# Tuning a nanobody against Immunity protein 50

Target, Immunity protein 50: MRITLTALHSDPSSALWVDFRCAFGEGRGQWLGAPPQVAQEHEVELSLEDEFRWQHNLWASAGPEPQMTRDKDGLHITGQLLQVDEDGGAALAIGASIILLSVQGCTRPLPGFISLLARQVSLQPLAL

Starting nanobody, numbered sequentially along the chain: QVQLQESGGGLVQPGGSLRLSCAASGSISGILAVGWYRQAPGKQREQVATILNNDTTYYADSVKGRFTISRDNAKNTVYLQMNSLKPEDTAVYYCNAFYLNPKRRFSRSWGQGTQVTVSS

Folding the sequences together gives this model.
């Protein structure tokens, strides 16, 4: 996913958090690469480390529009859930980007549109 | 593991056309998305076009209306039809696959790239 960094935040544990803008809206996540600068563009892999449970923090969506928003509760994503494997590993498409997540209890036919709320978000810049 | 081989690059005049091919081999049943990226000298690699396993397609704004991504499942090959080529399209073009490997872990593979040169 192509992102533009809009803010950097350090916490006492030395973790680096970034605010970012992308084609689908805005987000925030832990930066796993070399320290970046505000306004830099990066191609990143977005990972959601949350345990997603059907109808708890991940549910069906009516609208097909990919979306990403951030608020006080966390990162809200709407996209297309392509596949969930036998161990609960899952691929979510938001535009051209694939987001990897862990899902329990999803029994609906796939692919299908979903929304989720994530609180454990990380960003891995792609080595070029 | 998925292995990717690009072909179809070359030298073309402005306004010309090329068709790139990305042939996939190995553990191909787990492929979820195939995309084309490009990298010009001194620039970051950028997404050009992507096709999902449900045939949904996405294009960078700079190529919309000129480039078309397609898939032939019988040949395990993804194509990039590039029309109305401009000097700005000069780059190494890379194929990329996102896939579920046999160990049920998501992985990515890159091809080695194919050069496209649009001469002035």
């Amino acid at each position: 996913m192509r992102i533009t960094l809009t803010a950097l935040h350090s916490d006492p544990s030395s973790a680096l958090w970034v605010d970012f803008r992308c084609a689908f809206g805005e987000g925030r996540g832990q930066w796993l690469g070399a320290p970046p600068q505000v306004a830099q563009e990066h191609e990143v892999e977005l990972s959601l480390e949350d345990e997603f449970r059907w109808q708890h923090n991940l549910w069906a969506s009516a609208g097909p529009e990919p979306q990403m928003t951030r608020d006080k509760d966390g990162l809200h994503i709407t996209g297309q859930l392509l596949q969930v494997d036998e161990d609960g590993g899952a691929a979510l498409a938001i535009g051209a980007s694939i987001i990897l997540l862990s899902v329990q209890g999803c029994t609906r036919p796939l692919p299908g549109f979903i929304s989720l709320l994530a609180r454990q978000v990380s960003l891995q810049p792609l080595a070029l | 593991q998925v292995q990717l081989q690009e072909s179809g690059g070359g030298l073309v005049q402005p306004g010309g056309s090329l068709r790139l091919s990305c042939a996939a081999s190995g553990s191909i049943s787990g492929i979820l998305a195939v995309g084309w990226y490009r990298q010009a000298p001194g620039k970051q690699r950028e997404q050009v076009a992507t096709i999902l396993n449900n045939d949904t397609t996405y294009y960078a704004d700079s190529v919309k209306g000129r480039f078309t991504i397609s898939r032939d499942n019988a040949k395990n090959t993804v194509y990039l039809q590039m029309n109305s080529l401009k000097p700005e399209d000069t780059a190494v073009y890379y194929c990329n696959a996102f896939y579920l490997n046999p160990k049920r872990r998501f992985s990515r593979s890159w091809g080695q790239g194919t050069q496209v040169t649009v001469s002035s």

Every structure and every shift in binding described here was predicted, not measured.

## 1. Tyr58Arg

The first candidate put arginine in place of the binder's Tyr58, a CDR2 residue that rested against target Gly95 and Ala96. The predicted effect was negative, so the starting sequence remained the working design. No reliable bound structure emerged. A flexible, charged side chain may have covered this small, uncharged loop less well than a flat ring.

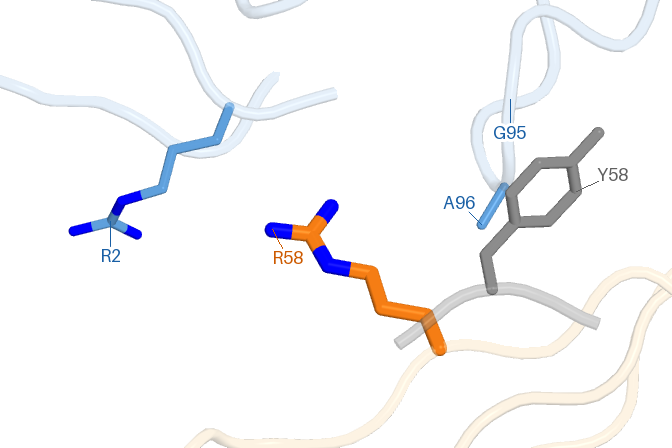
Tyr58Arg with target Arg2, Gly95 and Ala96, showing the old side chain in gray, the new one in orange and target residues in blue. Dashes in these pictures mark polar contacts in a single prediction; some don't hold up in repeat predictions, and the text doesn't count them.

## 2. Leu52Trp + Phe98Tyr + Arg104Lys

In CDR2, Leu52 grazed target Ala93. In CDR3, Phe98 lay against target Ile98 and Arg104 formed a salt bridge with target Glu86. Changing all three brought a large predicted loss. The nanobody could not be placed with confidence; bulky tryptophan may have crowded the interface, but its effect could not be separated from the others.

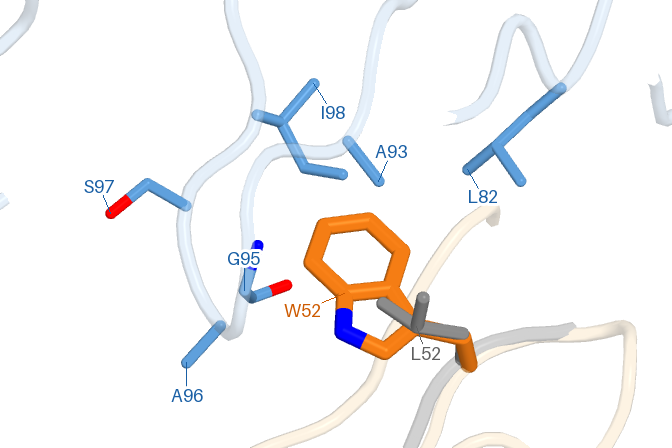
Leu52Trp, overlaid on the earlier pose, with target Leu82, Ala93 and Ile98.

## 3. Tyr58Glu

Glutamate next replaced the ring that covered target Gly95 and Ala96. This candidate was expected to be a weaker binder. Glu58 reached only Ala96, and binder Gln44 lost its hydrogen bond to target Arg2. With both charges faring poorly, the loop seemed to prefer an uncharged partner.

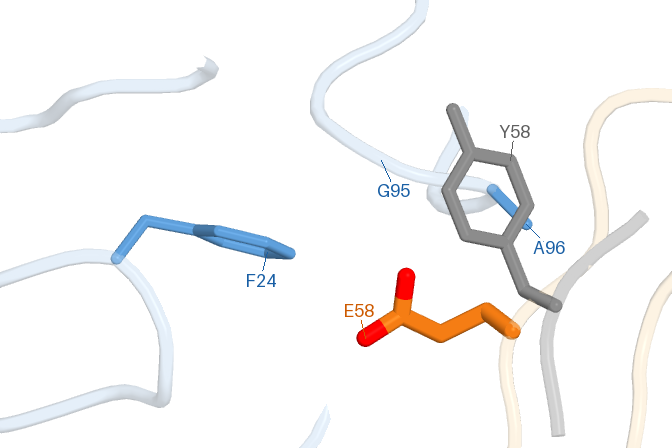
Tyr58Glu near target Phe24, Gly95 and Ala96.

## 4. Leu32Ile + Arg104Lys + Phe106Tyr

Leu32 in CDR1 touched target Gln83, Arg104 paired with target Glu86, and Phe106 in CDR3 covered target Gly89, Ala90, Ala91 and Leu100. With these conservative changes, the modelled interface deteriorated. There was no trustworthy pose from which to tell which change was responsible.

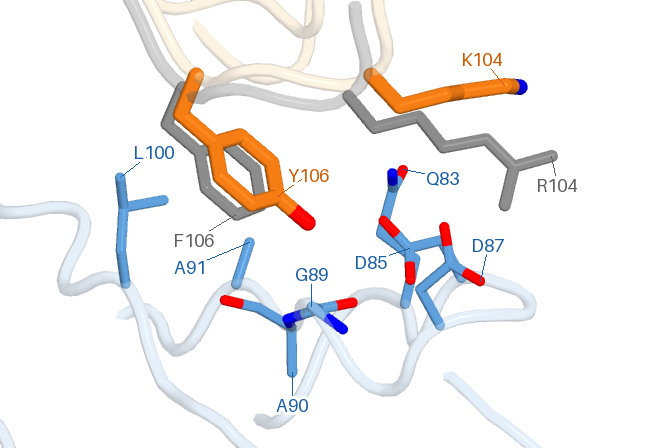
Phe106Tyr and Arg104Lys with target Gln83, Asp85, Asp87, Ala91 and Leu100.

## 5. Arg104Gly

Glycine removed the CDR3 side chain that bridged to target Glu86. Predicted binding was essentially unchanged, and the working design kept arginine. Gly104 only brushed target Asp85, while binder Phe98 gained contact with target Ala91 and binder Gln44 lost its bond to target Arg2. The salt bridge appeared dispensable here, perhaps because a more flexible loop compensated.

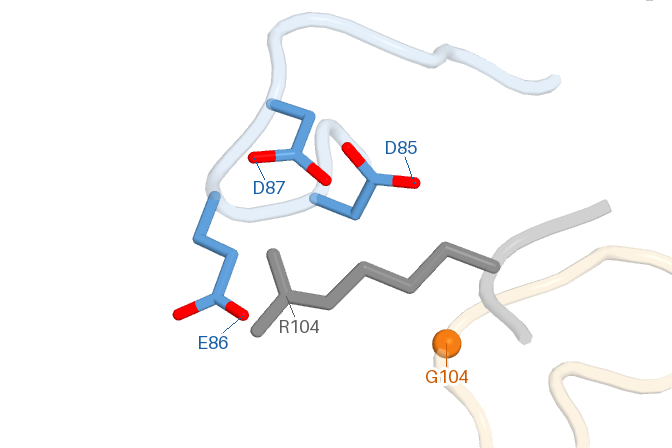
Arg104Gly beside target Asp85, Glu86 and Asp87.

## 6. Leu52Thr

Binder Leu52, with only a glancing contact to target Ala93, became the smaller, more polar threonine. The predicted effect was strongly negative, and no convincing pose was found. So light a contact did not explain the loss, though leucine may have helped shape CDR2 or shield nearby nonpolar surface.

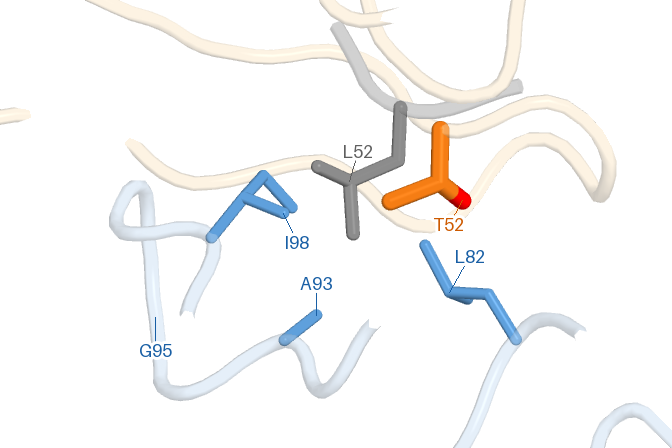
Leu52Thr with target Leu82, Ala93, Gly95 and Ile98.

## 7. Tyr58Phe

This change took the hydroxyl off the ring lying on target Gly95 and Ala96. The modelled interface improved, and Phe58 entered the working design. It kept both contacts, and framework Gln39 now met target Leu128. The ring was probably the useful part, with the polar hydroxyl a burden beside a largely nonpolar patch.

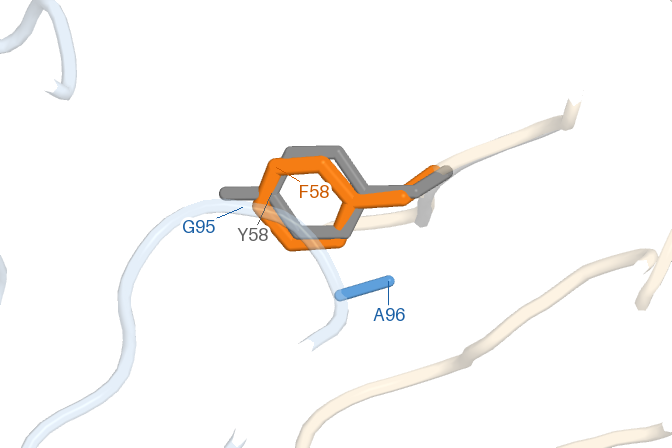
Tyr58Phe against target Gly95 and Ala96.

## 8. Thr50Ile + Phe98Trp

In the new working design, CDR2's Thr50 touched target Ala96, and Phe98 sat against target Ala91, Ile98 and Leu100. Enlarging both was expected to give a much weaker binder. Ile50 moved onto target Ile98, while Trp98 kept only target Leu100, although framework Gln47 gained a hydrogen bond to the target's Ala96 backbone. Together, the larger side chains may have overfilled the space.

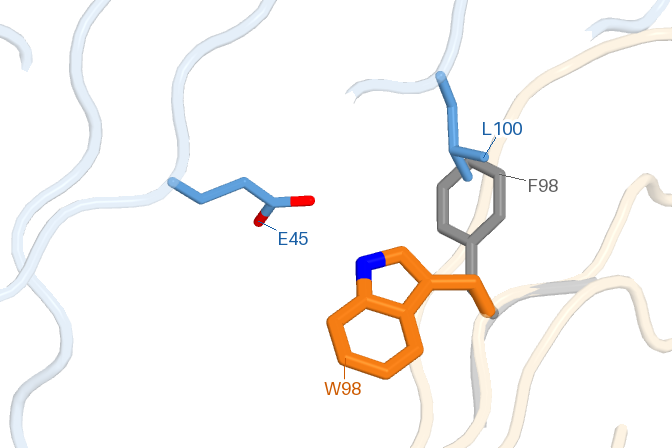
Phe98Trp with target Glu45 and Leu100, the old binder overlaid on the new pose.

## 9. Leu100Pro + Phe106Arg

The binder's own Leu100, in CDR3, leaned on target Asp85, while Phe106 spanned target Gln83, Asp85, Gly89, Ala90, Ala91 and Leu100. The result was a predicted loss. Pro100 made only faint contacts and Arg106 no lasting ones. The nanobody shifted toward target Leu82, giving up packing on Ala96 and a hydrogen bond to Gln80. Proline's rigid backbone or the loss of the ring could have unseated it.

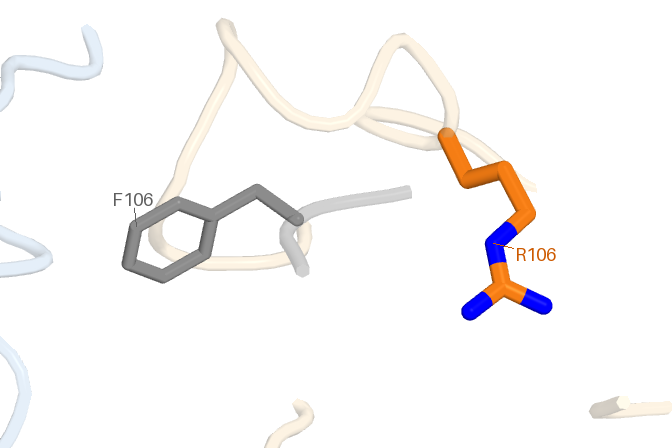
Phe106Arg, the old binder overlaid on the new pose, with no target residue near enough to draw.

## 10. Leu100Met + Arg105Val

Both changes fell in CDR3, where Leu100 contacted target Asp85 and Arg105 skimmed target Asp85 and Asp87. The modelled interface deteriorated. Met100 hardly reached the target, Val105 found no steady partner, and binder Gln39 left target Leu128. Looser packing and less positive charge beside an acidic stretch were both plausible causes.

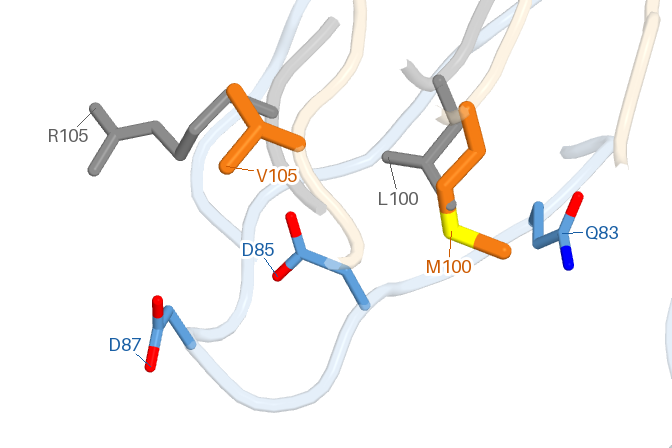
Leu100Met and Arg105Val with target Gln83, Asp85 and Asp87.

## 11. Arg104Asn

A short, neutral amide replaced the arginine paired with target Glu86. The predicted effect was negative. Asn104 hydrogen-bonded to Glu86, but the salt bridge and packing were gone. Since glycine had been tolerated in the earlier working design, lost charge seemed an incomplete explanation; asparagine may have lacked glycine's compensating flexibility.

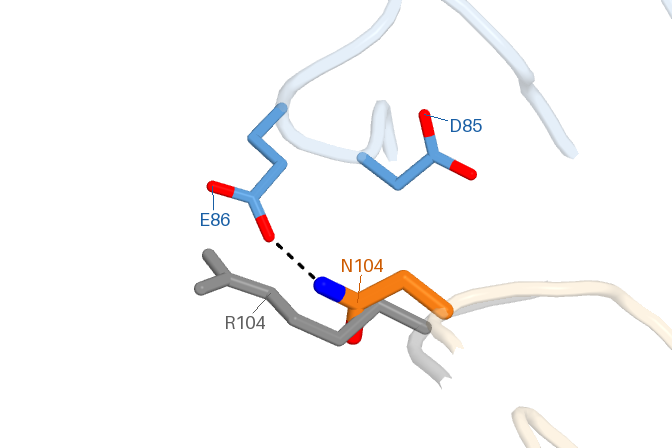
Arg104Asn next to target Asp85 and Glu86.

## 12. Leu52Asp + Arg104Ile

Binder Leu52 lay just within reach of target Gln80, Leu82, Ala93 and Ile98, and Arg104 still paired with target Glu86. Replacing them produced a large predicted loss and left the binding pose uncertain. Aspartate would be costly to bury among mostly nonpolar neighbours, in line with the threonine result, though Arg104Ile may also have contributed.

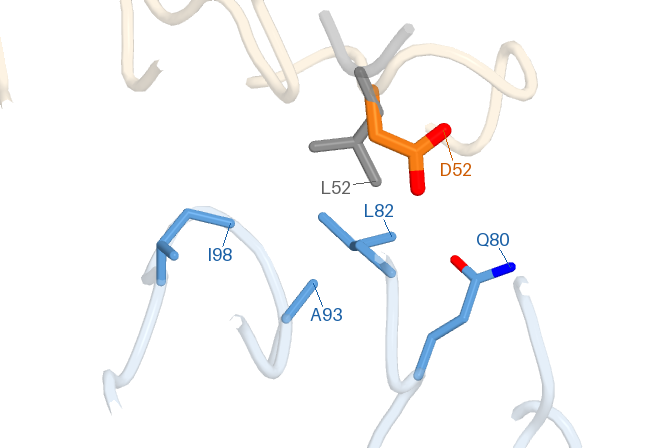
Leu52Asp among target Gln80, Leu82, Ala93 and Ile98.

## 13. Thr50Ile + Phe58Leu

These two CDR2 residues shared target Ala96, with Phe58 also covering Gly95. The candidate was expected to be a weaker binder. Both new side chains settled on target Ile98 as the nanobody shifted. Binder Leu52 gained packing, but Leu32 left target Gln83 and Asn54 lost its hydrogen bond to target Gln80. The new nonpolar contacts apparently came at the expense of the overall fit.

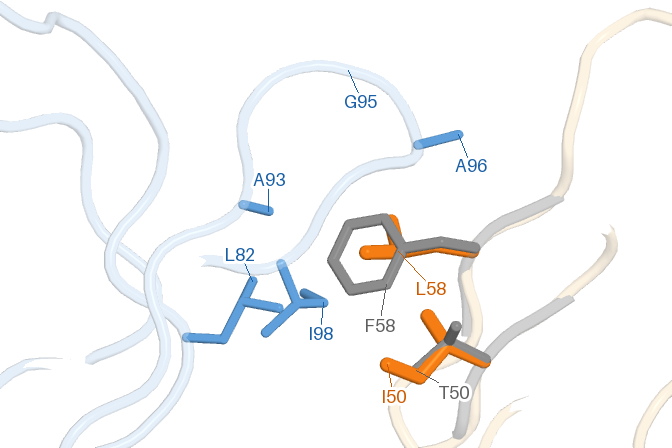
Phe58Leu and Thr50Ile with target Gly95, Ala96 and Ile98, the old binder overlaid on the new pose.

## 14. Phe58Arg + Leu100Ile + Arg108Ile

On the binder, Phe58 covered target Gly95 and Ala96, Leu100 touched target Asp85, and CDR3's Arg108 formed a salt bridge with target Glu45. A predicted loss followed. Arg58 stayed on the loop, Ile100 moved to target Gln83, and Ile108 touched Glu45 without pairing with its charge. Contacts with target Gln80 and Leu128 were also lost. The missing salt bridge and the charge at position 58 were both suspects.

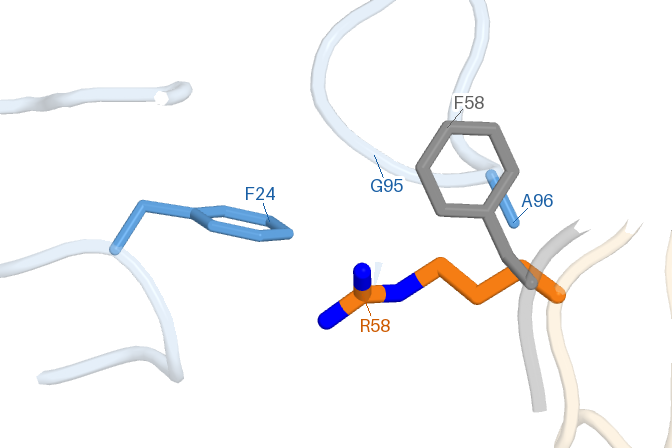
Phe58Arg near target Phe24, Gly95 and Ala96.

## 15. Thr56Glu + Phe106Ile

Thr56 in CDR2 had no consistent partner, whereas Phe106 lay across the target patch around Gln83, Asp85 and Ala90. The predicted gain was large, and both changes joined the working design.

Glu56 hydrogen-bonded to target Gln80. Ile106 kept contact with target Gln83, Asp85, Ala90 and Ala91, and its backbone formed a hydrogen bond to Asp85. Binder Leu52 also settled onto target Leu82 and Ala93, and binder Leu100 onto target Gln83. Glutamate's reach and a closer seating of CDR3 may both have helped, but neither change was tried alone.

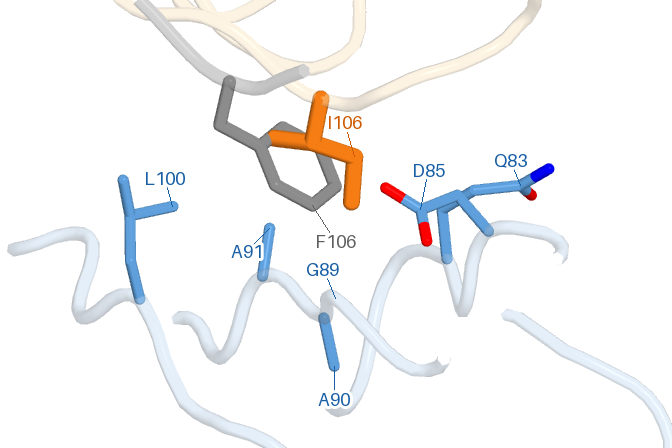
Phe106Ile with target Gln83, Asp85, Gly89, Ala90, Ala91 and Leu100.

## 16. Leu32Ile + Asn53Ile + Phe98Tyr

Leu32 touched target Gln83, CDR2's Asn53 grazed target Leu82 and Pro111, and Phe98 rested on target Ile98 and Leu100. The modelled interface improved, so all three changes were carried forward.

Ile32 and Ile53 both packed against target Leu82, Tyr98 retained the old ring's partners, and binder Gln47 hydrogen-bonded to the target's Ala96 backbone. Better burial of Leu82 was a likely reason. Leu32Ile and Phe98Tyr had each appeared in losing combinations, a reminder that a group's outcome need not apply to each member.

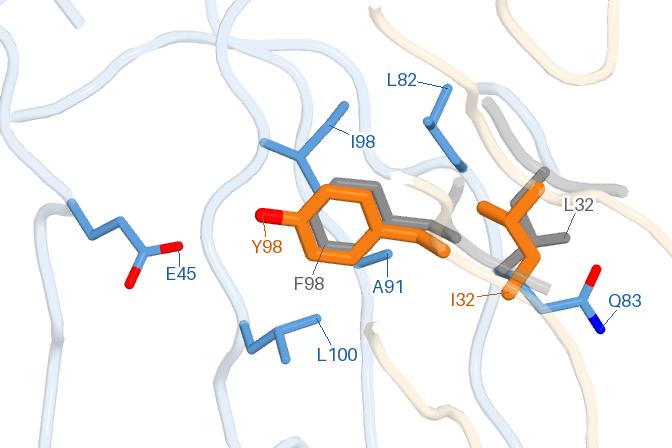
Leu32Ile and Phe98Tyr with target Glu45, Leu82, Gln83, Ile98 and Leu100.

## 17. Leu100Tyr + Ile106Ser

Binder Leu100 contacted target Gln83, while Ile106 nestled against target Gln83, Asp85 and Ala90, its backbone bonded to Asp85. This candidate was expected to be a far weaker binder and was set aside. Tyr100 moved to target Asp85 and Gly89, and Ser106 to target Leu100, losing the backbone bond. Binder Ile32 and Ile53 both came off target Leu82, suggesting that disturbing CDR3 had unsettled the other loops.

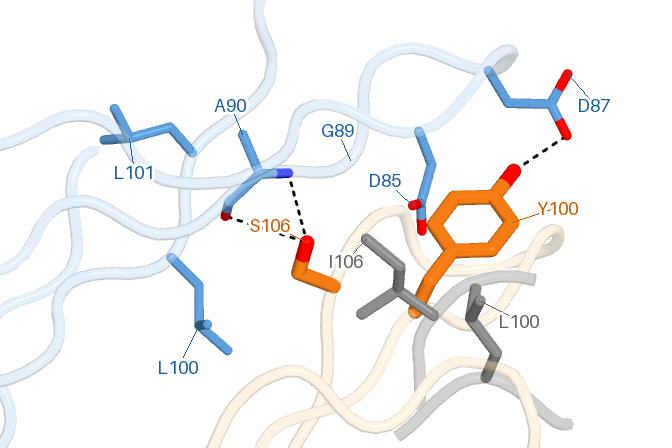
Ile106Ser and Leu100Tyr with target Asp85, Gly89, Ala90 and Leu100, the old binder overlaid on the new pose.

## The final design and what the target wants

Candidate 16 was the best overall, expected to be a much stronger binder than the start. It carried Leu32Ile + Asn53Ile + Thr56Glu + Tyr58Phe + Phe98Tyr + Phe106Ile.

Final sequence: QVQLQESGGGLVQPGGSLRLSCAASGSISGIIAVGWYRQAPGKQREQVATILINDETFYADSVKGRFTISRDNAKNTVYLQMNSLKPEDTAVYYCNAYYLNPKRRISRSWGQGTQVTVSS

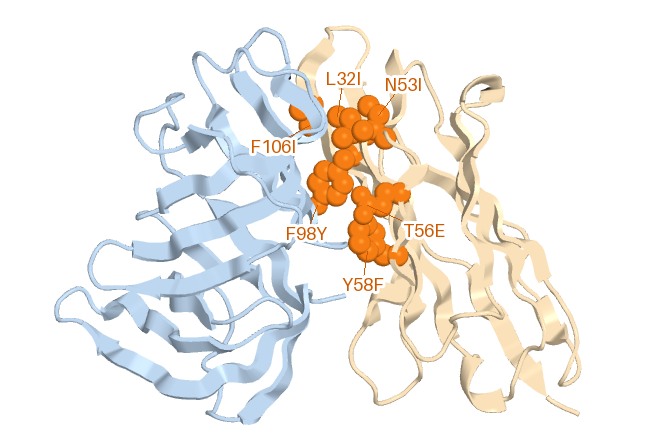
The final complex, with the target in pale blue, the binder in pale orange and the changed side chains as orange spheres.

The predictions favored a nonpolar centre built from well-fitting side chains. Binder Ile32, Leu52 and Ile53 gathered around target Leu82, Phe58 laid a plain ring over target Gly95 and Ala96, and a single aromatic ring at position 98 covered target Ile98 and Leu100. In CDR3, Leu100 and Ile106 met target Gln83, with the Ile106 backbone bonded to target Asp85.

Around that centre, the favored design offered polar partners. Asn54 and Glu56 hydrogen-bonded to target Gln80, while Arg104, Arg105 and Arg108 paired with target Glu86, Asp87 and Glu45, respectively, although position 104 had tolerated glycine.

The clearest things to avoid, by these predictions, were a small polar residue at binder position 52, either charge at 58, and asparagine at 104. Polar or charged residues at 106, isoleucine at 50, tryptophan at 52 or 98, and replacements for binder Leu100 also accompanied predicted losses, but only in combinations, so those warnings were less certain.